# Reading a nanobody interface on a nucleotidyl transferase domain

The surface this nanobody covers is made of helices, a β-strand and a short loop, and it mixes hydrophobic side chains with polar and acidic ones. It belongs to the target, a polymerase nucleotidyl transferase domain-containing protein from Bacillota.

Target sequence: MDMSTKLDDLDNSIVYRIREYAEFFNRFKHVFLFGSILESNRVSNDIDVLVIYEEYSYKIMDDLGIFINELEKETGIIIDATVLSVEEEEETEFLERIKPRYLKLK

Starting nanobody: QVQLVESGGGLVQPGGSLRLSCVDSRSISSIRFANWYRQAPGKERELVAALNSRGITDYADSVKGRFTISRDNAKNTVYLQMRDLKPEDTAVYYCNLYPTPRVTSAPWGQGTQVTVSS

All structures and outcomes here come from model predictions, and none from experiment. Each trial alters the template, meaning the best design so far. Numbering runs sequentially along each chain and follows no antibody scheme. Target residues are always marked as such, and all others are the binder's.

## Trial 1

Problem. What happens when Ala50→Met in CDR2 is combined with Tyr98→Val in CDR3?

Solution. Predicted binding is weaker, so the template stays. Ala50 rests against target Tyr58, and Tyr98 against target Met61. Methionine may crowd its site or valine may fall short, but the variant has no reliable pose and the two effects cannot be separated.

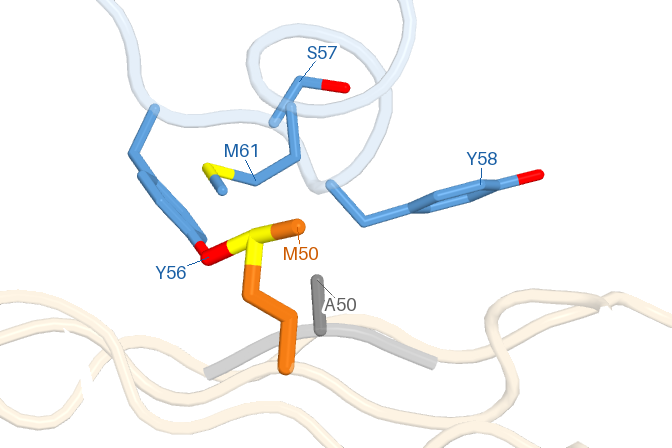
Ala50→Met near target Tyr58 and Met61, with the old side chain gray, the new one orange and target residues blue. Dashes in these pictures mark polar contacts in a single prediction; the text counts only contacts that most of the models share.

## Trial 2

Problem. How does Val103→Asn in CDR3 affect the complex?

Solution. It is predicted to destabilize the complex and is dropped. Val103 touches target Met61 and Val83 while its backbone hydrogen-bonds to that of target Ala81. The variant cannot be placed confidently, but a polar amide probably suits this hydrophobic spot poorly.

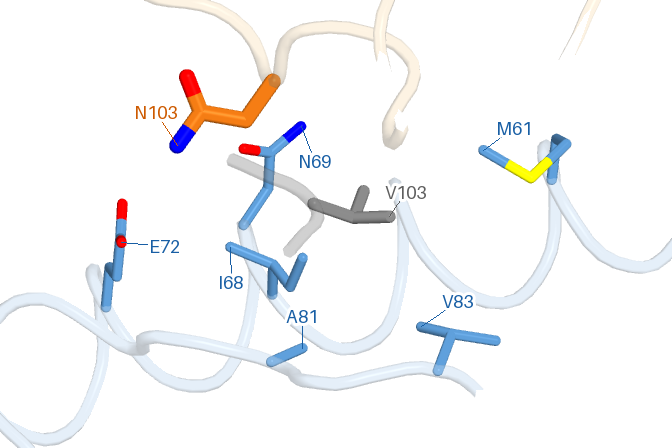
Val103→Asn, laid onto the template's pose, near target Met61, Ala81 and Val83.

## Trial 3

Problem. CDR2 receives Arg54→Asp and Ile56→Arg. What follows?

Solution. The predicted effect is negative, and neither is kept. In the template, Arg54 forms a salt bridge with target Glu91 and Ile56 lies against target Tyr56. Charge repulsion or lost packing could be responsible, though the new pose is uncertain.

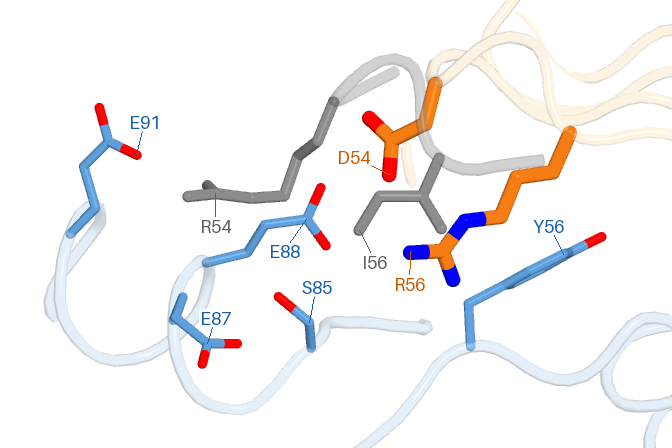
Arg54→Asp and Ile56→Arg with target Tyr56, Glu88 and Glu91.

## Trial 4

Problem. What does Asp58→Leu do in CDR2?

Solution. It brings a predicted loss and is discarded. Asp58 contacts target Ser57 and Tyr58, hydrogen-bonding to the latter's backbone. No dependable pose emerges for the variant, but leucine's side chain cannot make that bond, which may explain the loss.

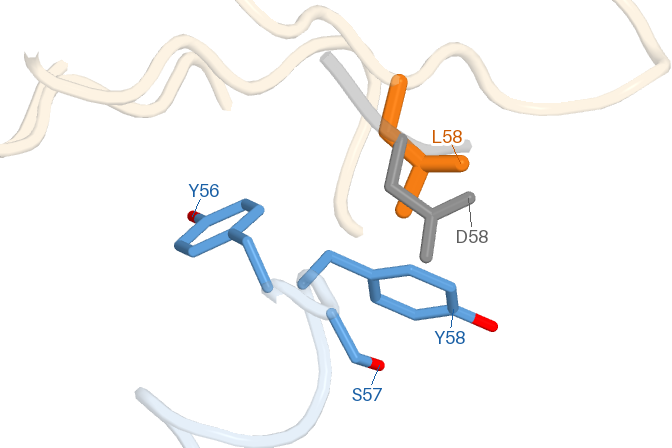
Asp58→Leu beside target Tyr56, Ser57 and Tyr58.

## Trial 5

Problem. How does the design respond to Ser105→Ala in CDR3?

Solution. Predicted binding is about the same, and the template stands. Ser105 has no consistent contact with the target, and alanine's placement is uncertain. The hydroxyl appears to contribute little.

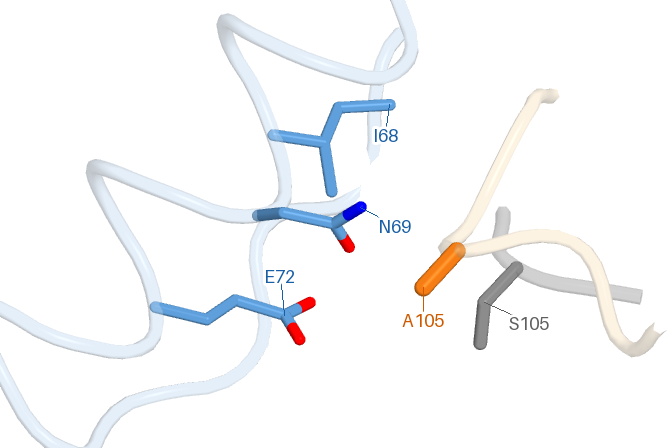
Ser105→Ala near target Ile68, Asn69 and Glu72.

## Trial 6

Problem. What is the effect of Ser53→Ile in CDR2?

Solution. The predicted effect is roughly neutral, so serine stays. Its hydrogen bond to target Glu88 gives way to a glancing touch from isoleucine, suggesting that this bond is worth little.

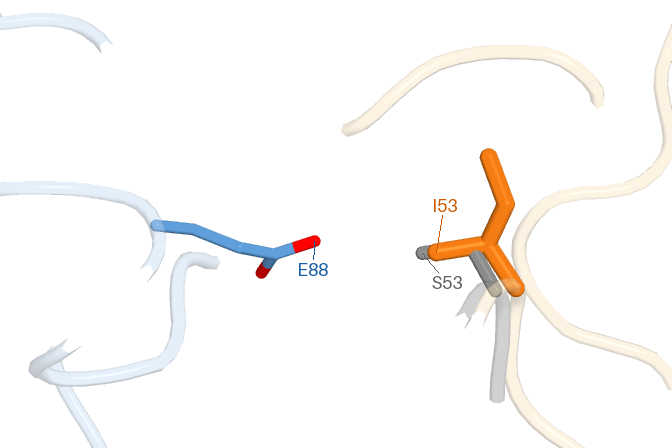
Ser53→Ile beside target Glu88.

## Trial 7

Problem. How does Arg54→Ala in CDR2 compare with the template?

Solution. Predicted binding is stronger, and this becomes the template. The salt bridge to target Glu91 disappears and alanine makes no lasting contact, so the contacts do not explain the gain. Perhaps holding a flexible, well-hydrated arginine in place costs more than the bridge returns.

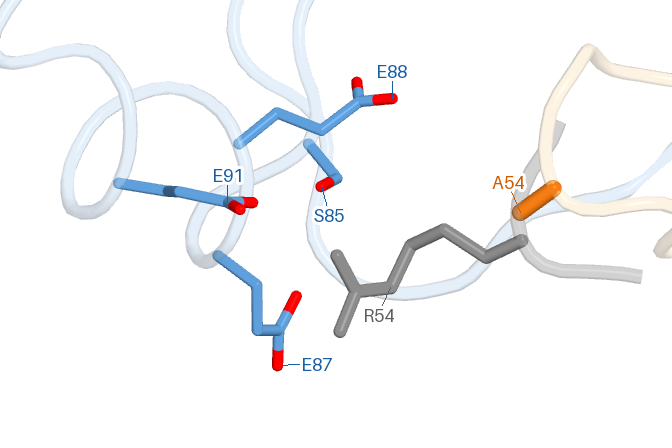
Arg54→Ala near target Glu87, Glu88 and Glu91.

## Trial 8

Problem. What comes of Asn52→Asp in CDR2?

Solution. A large predicted loss rules it out. Asn52 sits against target Tyr56, whereas the variant finds no trustworthy pose. Since the side chains are similar in shape, the likely cause is the added charge near an acidic surface or the loss of the amide's hydrogen-bond donor.

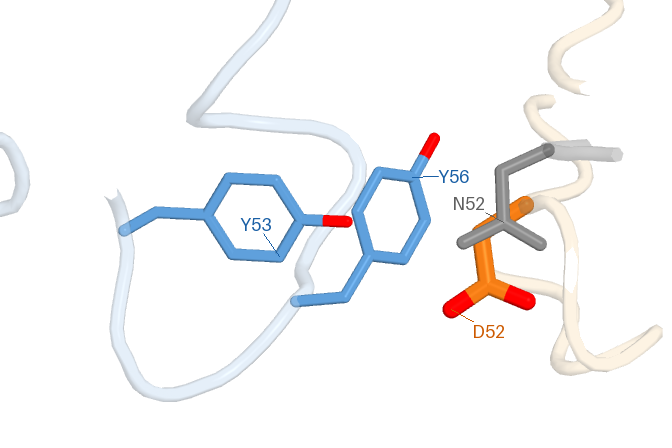
Asn52→Asp with target Tyr53 and Tyr56.

## Trial 9

Problem. CDR1 receives Arg32→Tyr. How does the complex fare?

Solution. The replacement is predicted to stabilize the complex greatly and joins the template. A hydrogen bond to target Glu88 takes the place of a salt bridge to the same residue, and Asn52 regains a hydrogen bond to target Tyr53 seen in the starting design. The stiffer tyrosine may hold its polar group in position at less cost.

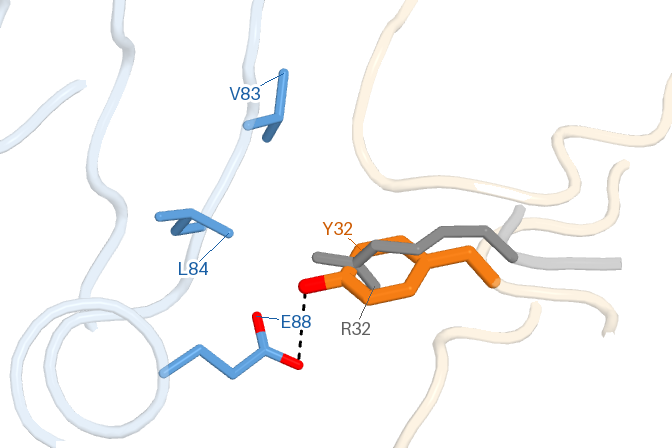
Arg32→Tyr near target Val83, Leu84 and Glu88.

## Trial 10

Problem. What results from Asn35→Tyr in CDR1 together with Leu51→Val in CDR2?

Solution. Predicted binding is much weaker, and both are dropped. Tyrosine contacts target Met61 as asparagine does, but position 51 loses its backbone hydrogen bond to target Tyr56, and Phe33 comes away from that residue too. Either replacement could be disturbing this region.

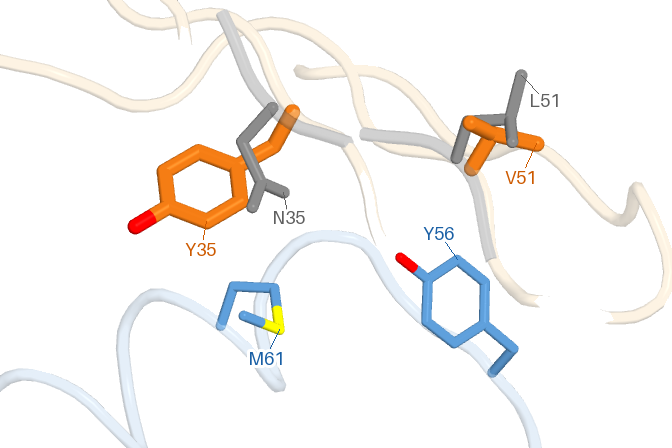
Asn35→Tyr and Leu51→Val with target Tyr56 and Met61.

## Trial 11

Problem. What results from Ser105→Leu together with Ala106→Gly, both in CDR3?

Solution. The pair gives a large predicted gain and is carried forward. Ser105, which by now hydrogen-bonds to target Glu72, yields to a leucine lying against target Gly65, Ile68 and Asn69. Position 106 has no stable contact before or after.

Elsewhere, Val103 reaches target Leu64, and framework Leu47 gains a backbone hydrogen bond to target Tyr58. Ala50 shifts from target Tyr56 and Tyr58 to target Met61, which Asn35 largely releases. Leucine covering the helix is a plausible cause of the gain, though glycine may help the loop settle.

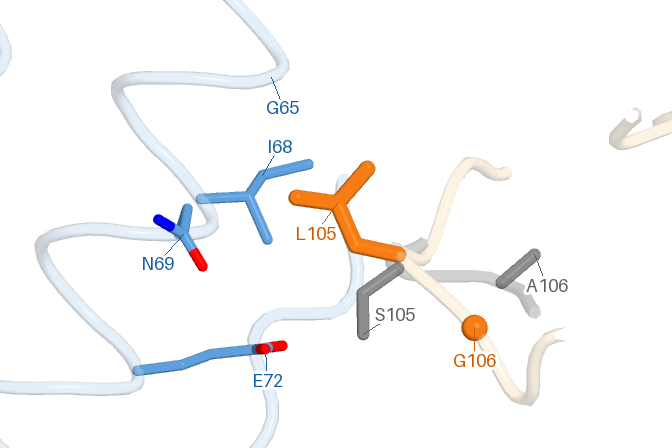
Ser105→Leu and Ala106→Gly near target Gly65, Ile68, Asn69 and Glu72.

## Trial 12

Problem. How does Phe33→Thr in CDR1 change the prediction?

Solution. The predicted effect is strongly negative, so phenylalanine stays. Its ring spans target Tyr56, Met61 and Val83, while threonine only grazes the methionine. The hydrogen bonds from Tyr32 and Leu51 also vanish, as does Ala50's contact with target Met61. The ring probably seats its neighbours as well as filling a hydrophobic patch.

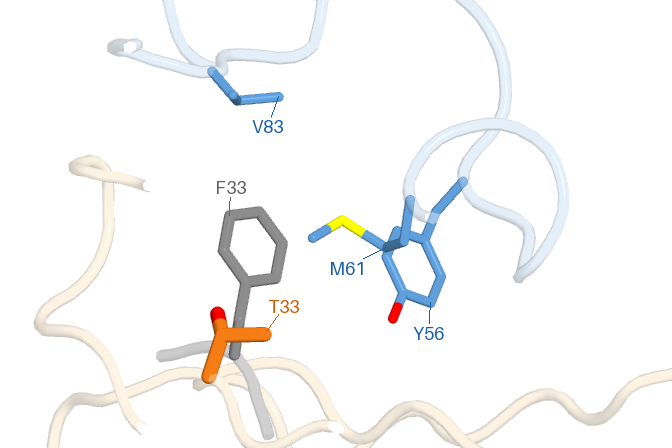
Phe33→Thr with target Tyr56, Met61 and Val83.

## Trial 13

Problem. What does Tyr32→Trp do in CDR1?

Solution. It is predicted to destabilize the complex severely and is set aside. Tryptophan leans on target Glu88 without tyrosine's hydrogen bond. Asn52 and Ser53 gain hydrogen bonds, but Leu47 loses its own and Leu105 leaves target Gly65. The bulkier ring, lacking a hydroxyl, may shift the whole binder.

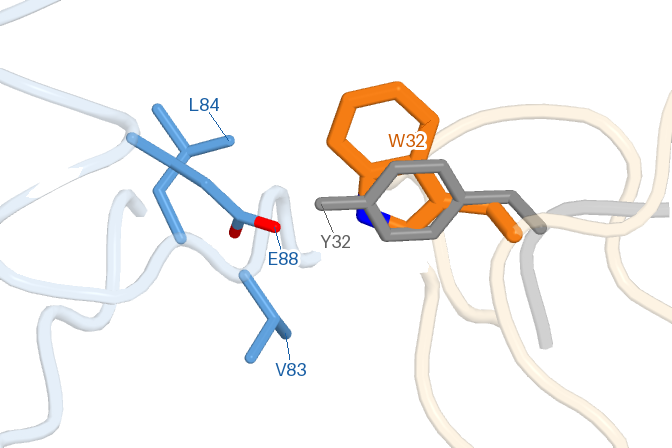
Tyr32→Trp near target Val83, Leu84 and Glu88.

## Trial 14

Problem. Asn35→Gln lengthens a CDR1 side chain by one carbon. What follows?

Solution. Predicted binding is far weaker, and the template is unchanged. Both amides merely brush target Met61, so the contacts offer no explanation.

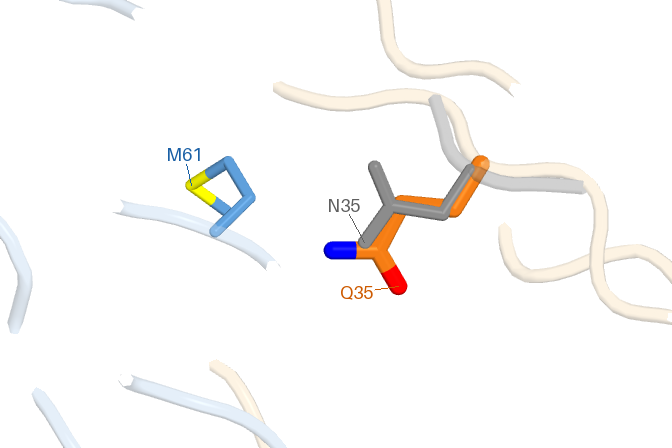
Asn35→Gln beside target Met61.

## Trial 15

Problem. How do Asp58→Gln and Tyr59→Val in CDR2 fare together?

Solution. They produce a large predicted loss and are not kept. Glutamine preserves aspartate's contacts with target Ser57 and Tyr58, hydrogen bond included, and position 59 only skims target Tyr58 either way. Ala50 parts from target Met61, which hardly explains so large a change. The lost charge or altered packing within the nanobody may matter.

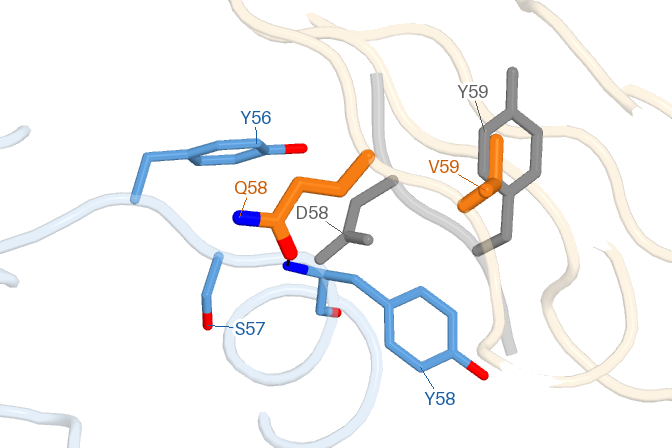
Asp58→Gln and Tyr59→Val with target Tyr56, Ser57 and Tyr58.

## Trial 16

Problem. What happens with Leu51→Val alone in CDR2?

Solution. Predicted binding is much weaker, so leucine remains. The backbone hydrogen bond to target Tyr56 is lost again, along with Ala50's contact with target Met61. A β-branched side chain may distort the local backbone. This replacement could account for trial 10, although Tyr35 remains untested alone.

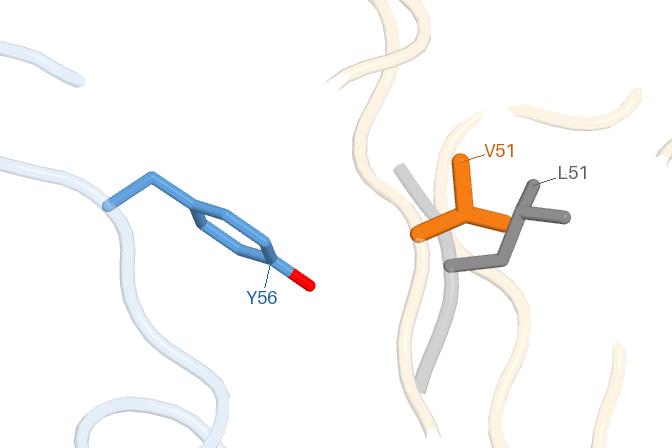
Leu51→Val beside target Tyr56.

## Trial 17

Problem. What is the effect of Val103→Ala in CDR3?

Solution. The predicted effect is sharply negative, and valine is retained. It nestles against target Leu64 and Val83 and pairs its backbone with target Ala81, while the variant has no reliable pose. Together with trial 2, this suggests that the site needs both hydrophobicity and sufficient bulk.

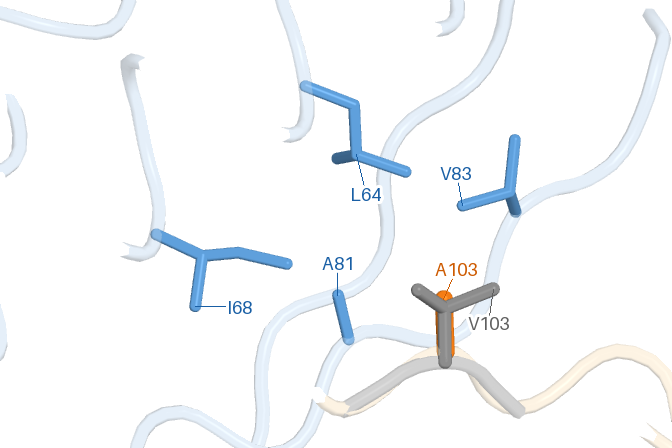
Val103→Ala near target Leu64, Ile68, Ala81 and Val83.

## Trial 18

Problem. How does the design respond to Leu105→Arg in CDR3?

Solution. The predicted loss is large, and the template stands. Arginine keeps contact with target Ile68 and forms a salt bridge with target Glu72, but gives up target Gly65 and Asn69. The contacts that Leu47, Ala50 and Val103 gained in trial 11 also disappear. Since Gly106 is still present, leucine itself appears to matter, probably through its close nonpolar fit on the helix.

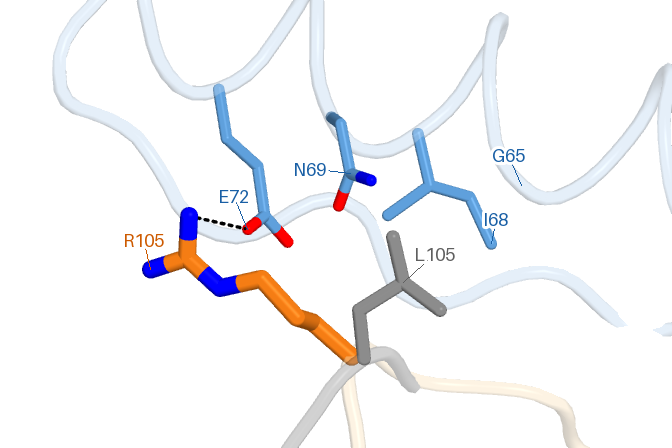
Leu105→Arg near target Gly65, Ile68, Asn69 and Glu72.

## What this target wants from a binder

The best design comes from trial 11. It carries Arg32→Tyr, Arg54→Ala, Ser105→Leu and Ala106→Gly, its interface is modelled with confidence, and its predicted binding is far stronger than that of the starting nanobody.

Final sequence: QVQLVESGGGLVQPGGSLRLSCVDSRSISSIYFANWYRQAPGKERELVAALNSAGITDYADSVKGRFTISRDNAKNTVYLQMRDLKPEDTAVYYCNLYPTPRVTLGPWGQGTQVTVSS

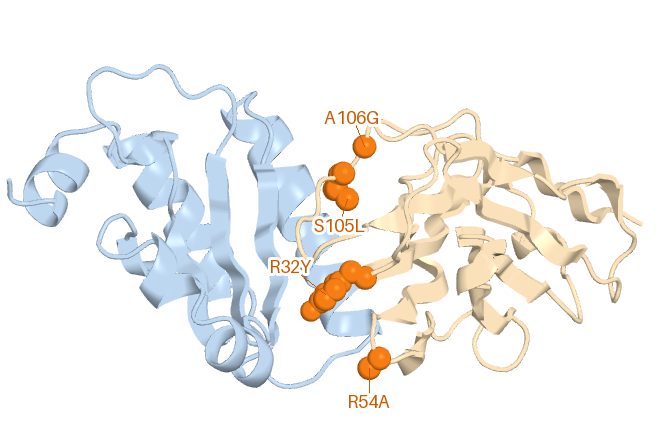
The whole final complex, with the target pale blue, the binder pale orange and side chains that differ from the start as orange spheres.

The predictions favor a hydrophobic core to the interface: an aromatic ring at position 33 over target Tyr56, Met61 and Val83, valine at 103 against target Leu64 and Val83, and leucine at 105 along the helix, here accompanied by Gly106. Beside this core, Pro101 and Val103 pair their backbones with the target's strand, and Arg102 forms a salt bridge with target Asp80, though positions 101 and 102 are untested.

Around the core, they favor a tyrosine at 32 that hydrogen-bonds to target Glu88. Leu51, a neutral Asn52 and Asp58 hold the stretch from target Tyr56 to Tyr58, and asparagine is preferred to glutamine at 35.

They argue against shrinking the side chains at 33 or 103, making the core polar, placing tryptophan at 32 or using valine at 51. They also give little reason to chase the target's glutamates with positive charge: at 32, 54 and 105, an uncharged residue gives stronger predicted binding than an arginine that forms a salt bridge.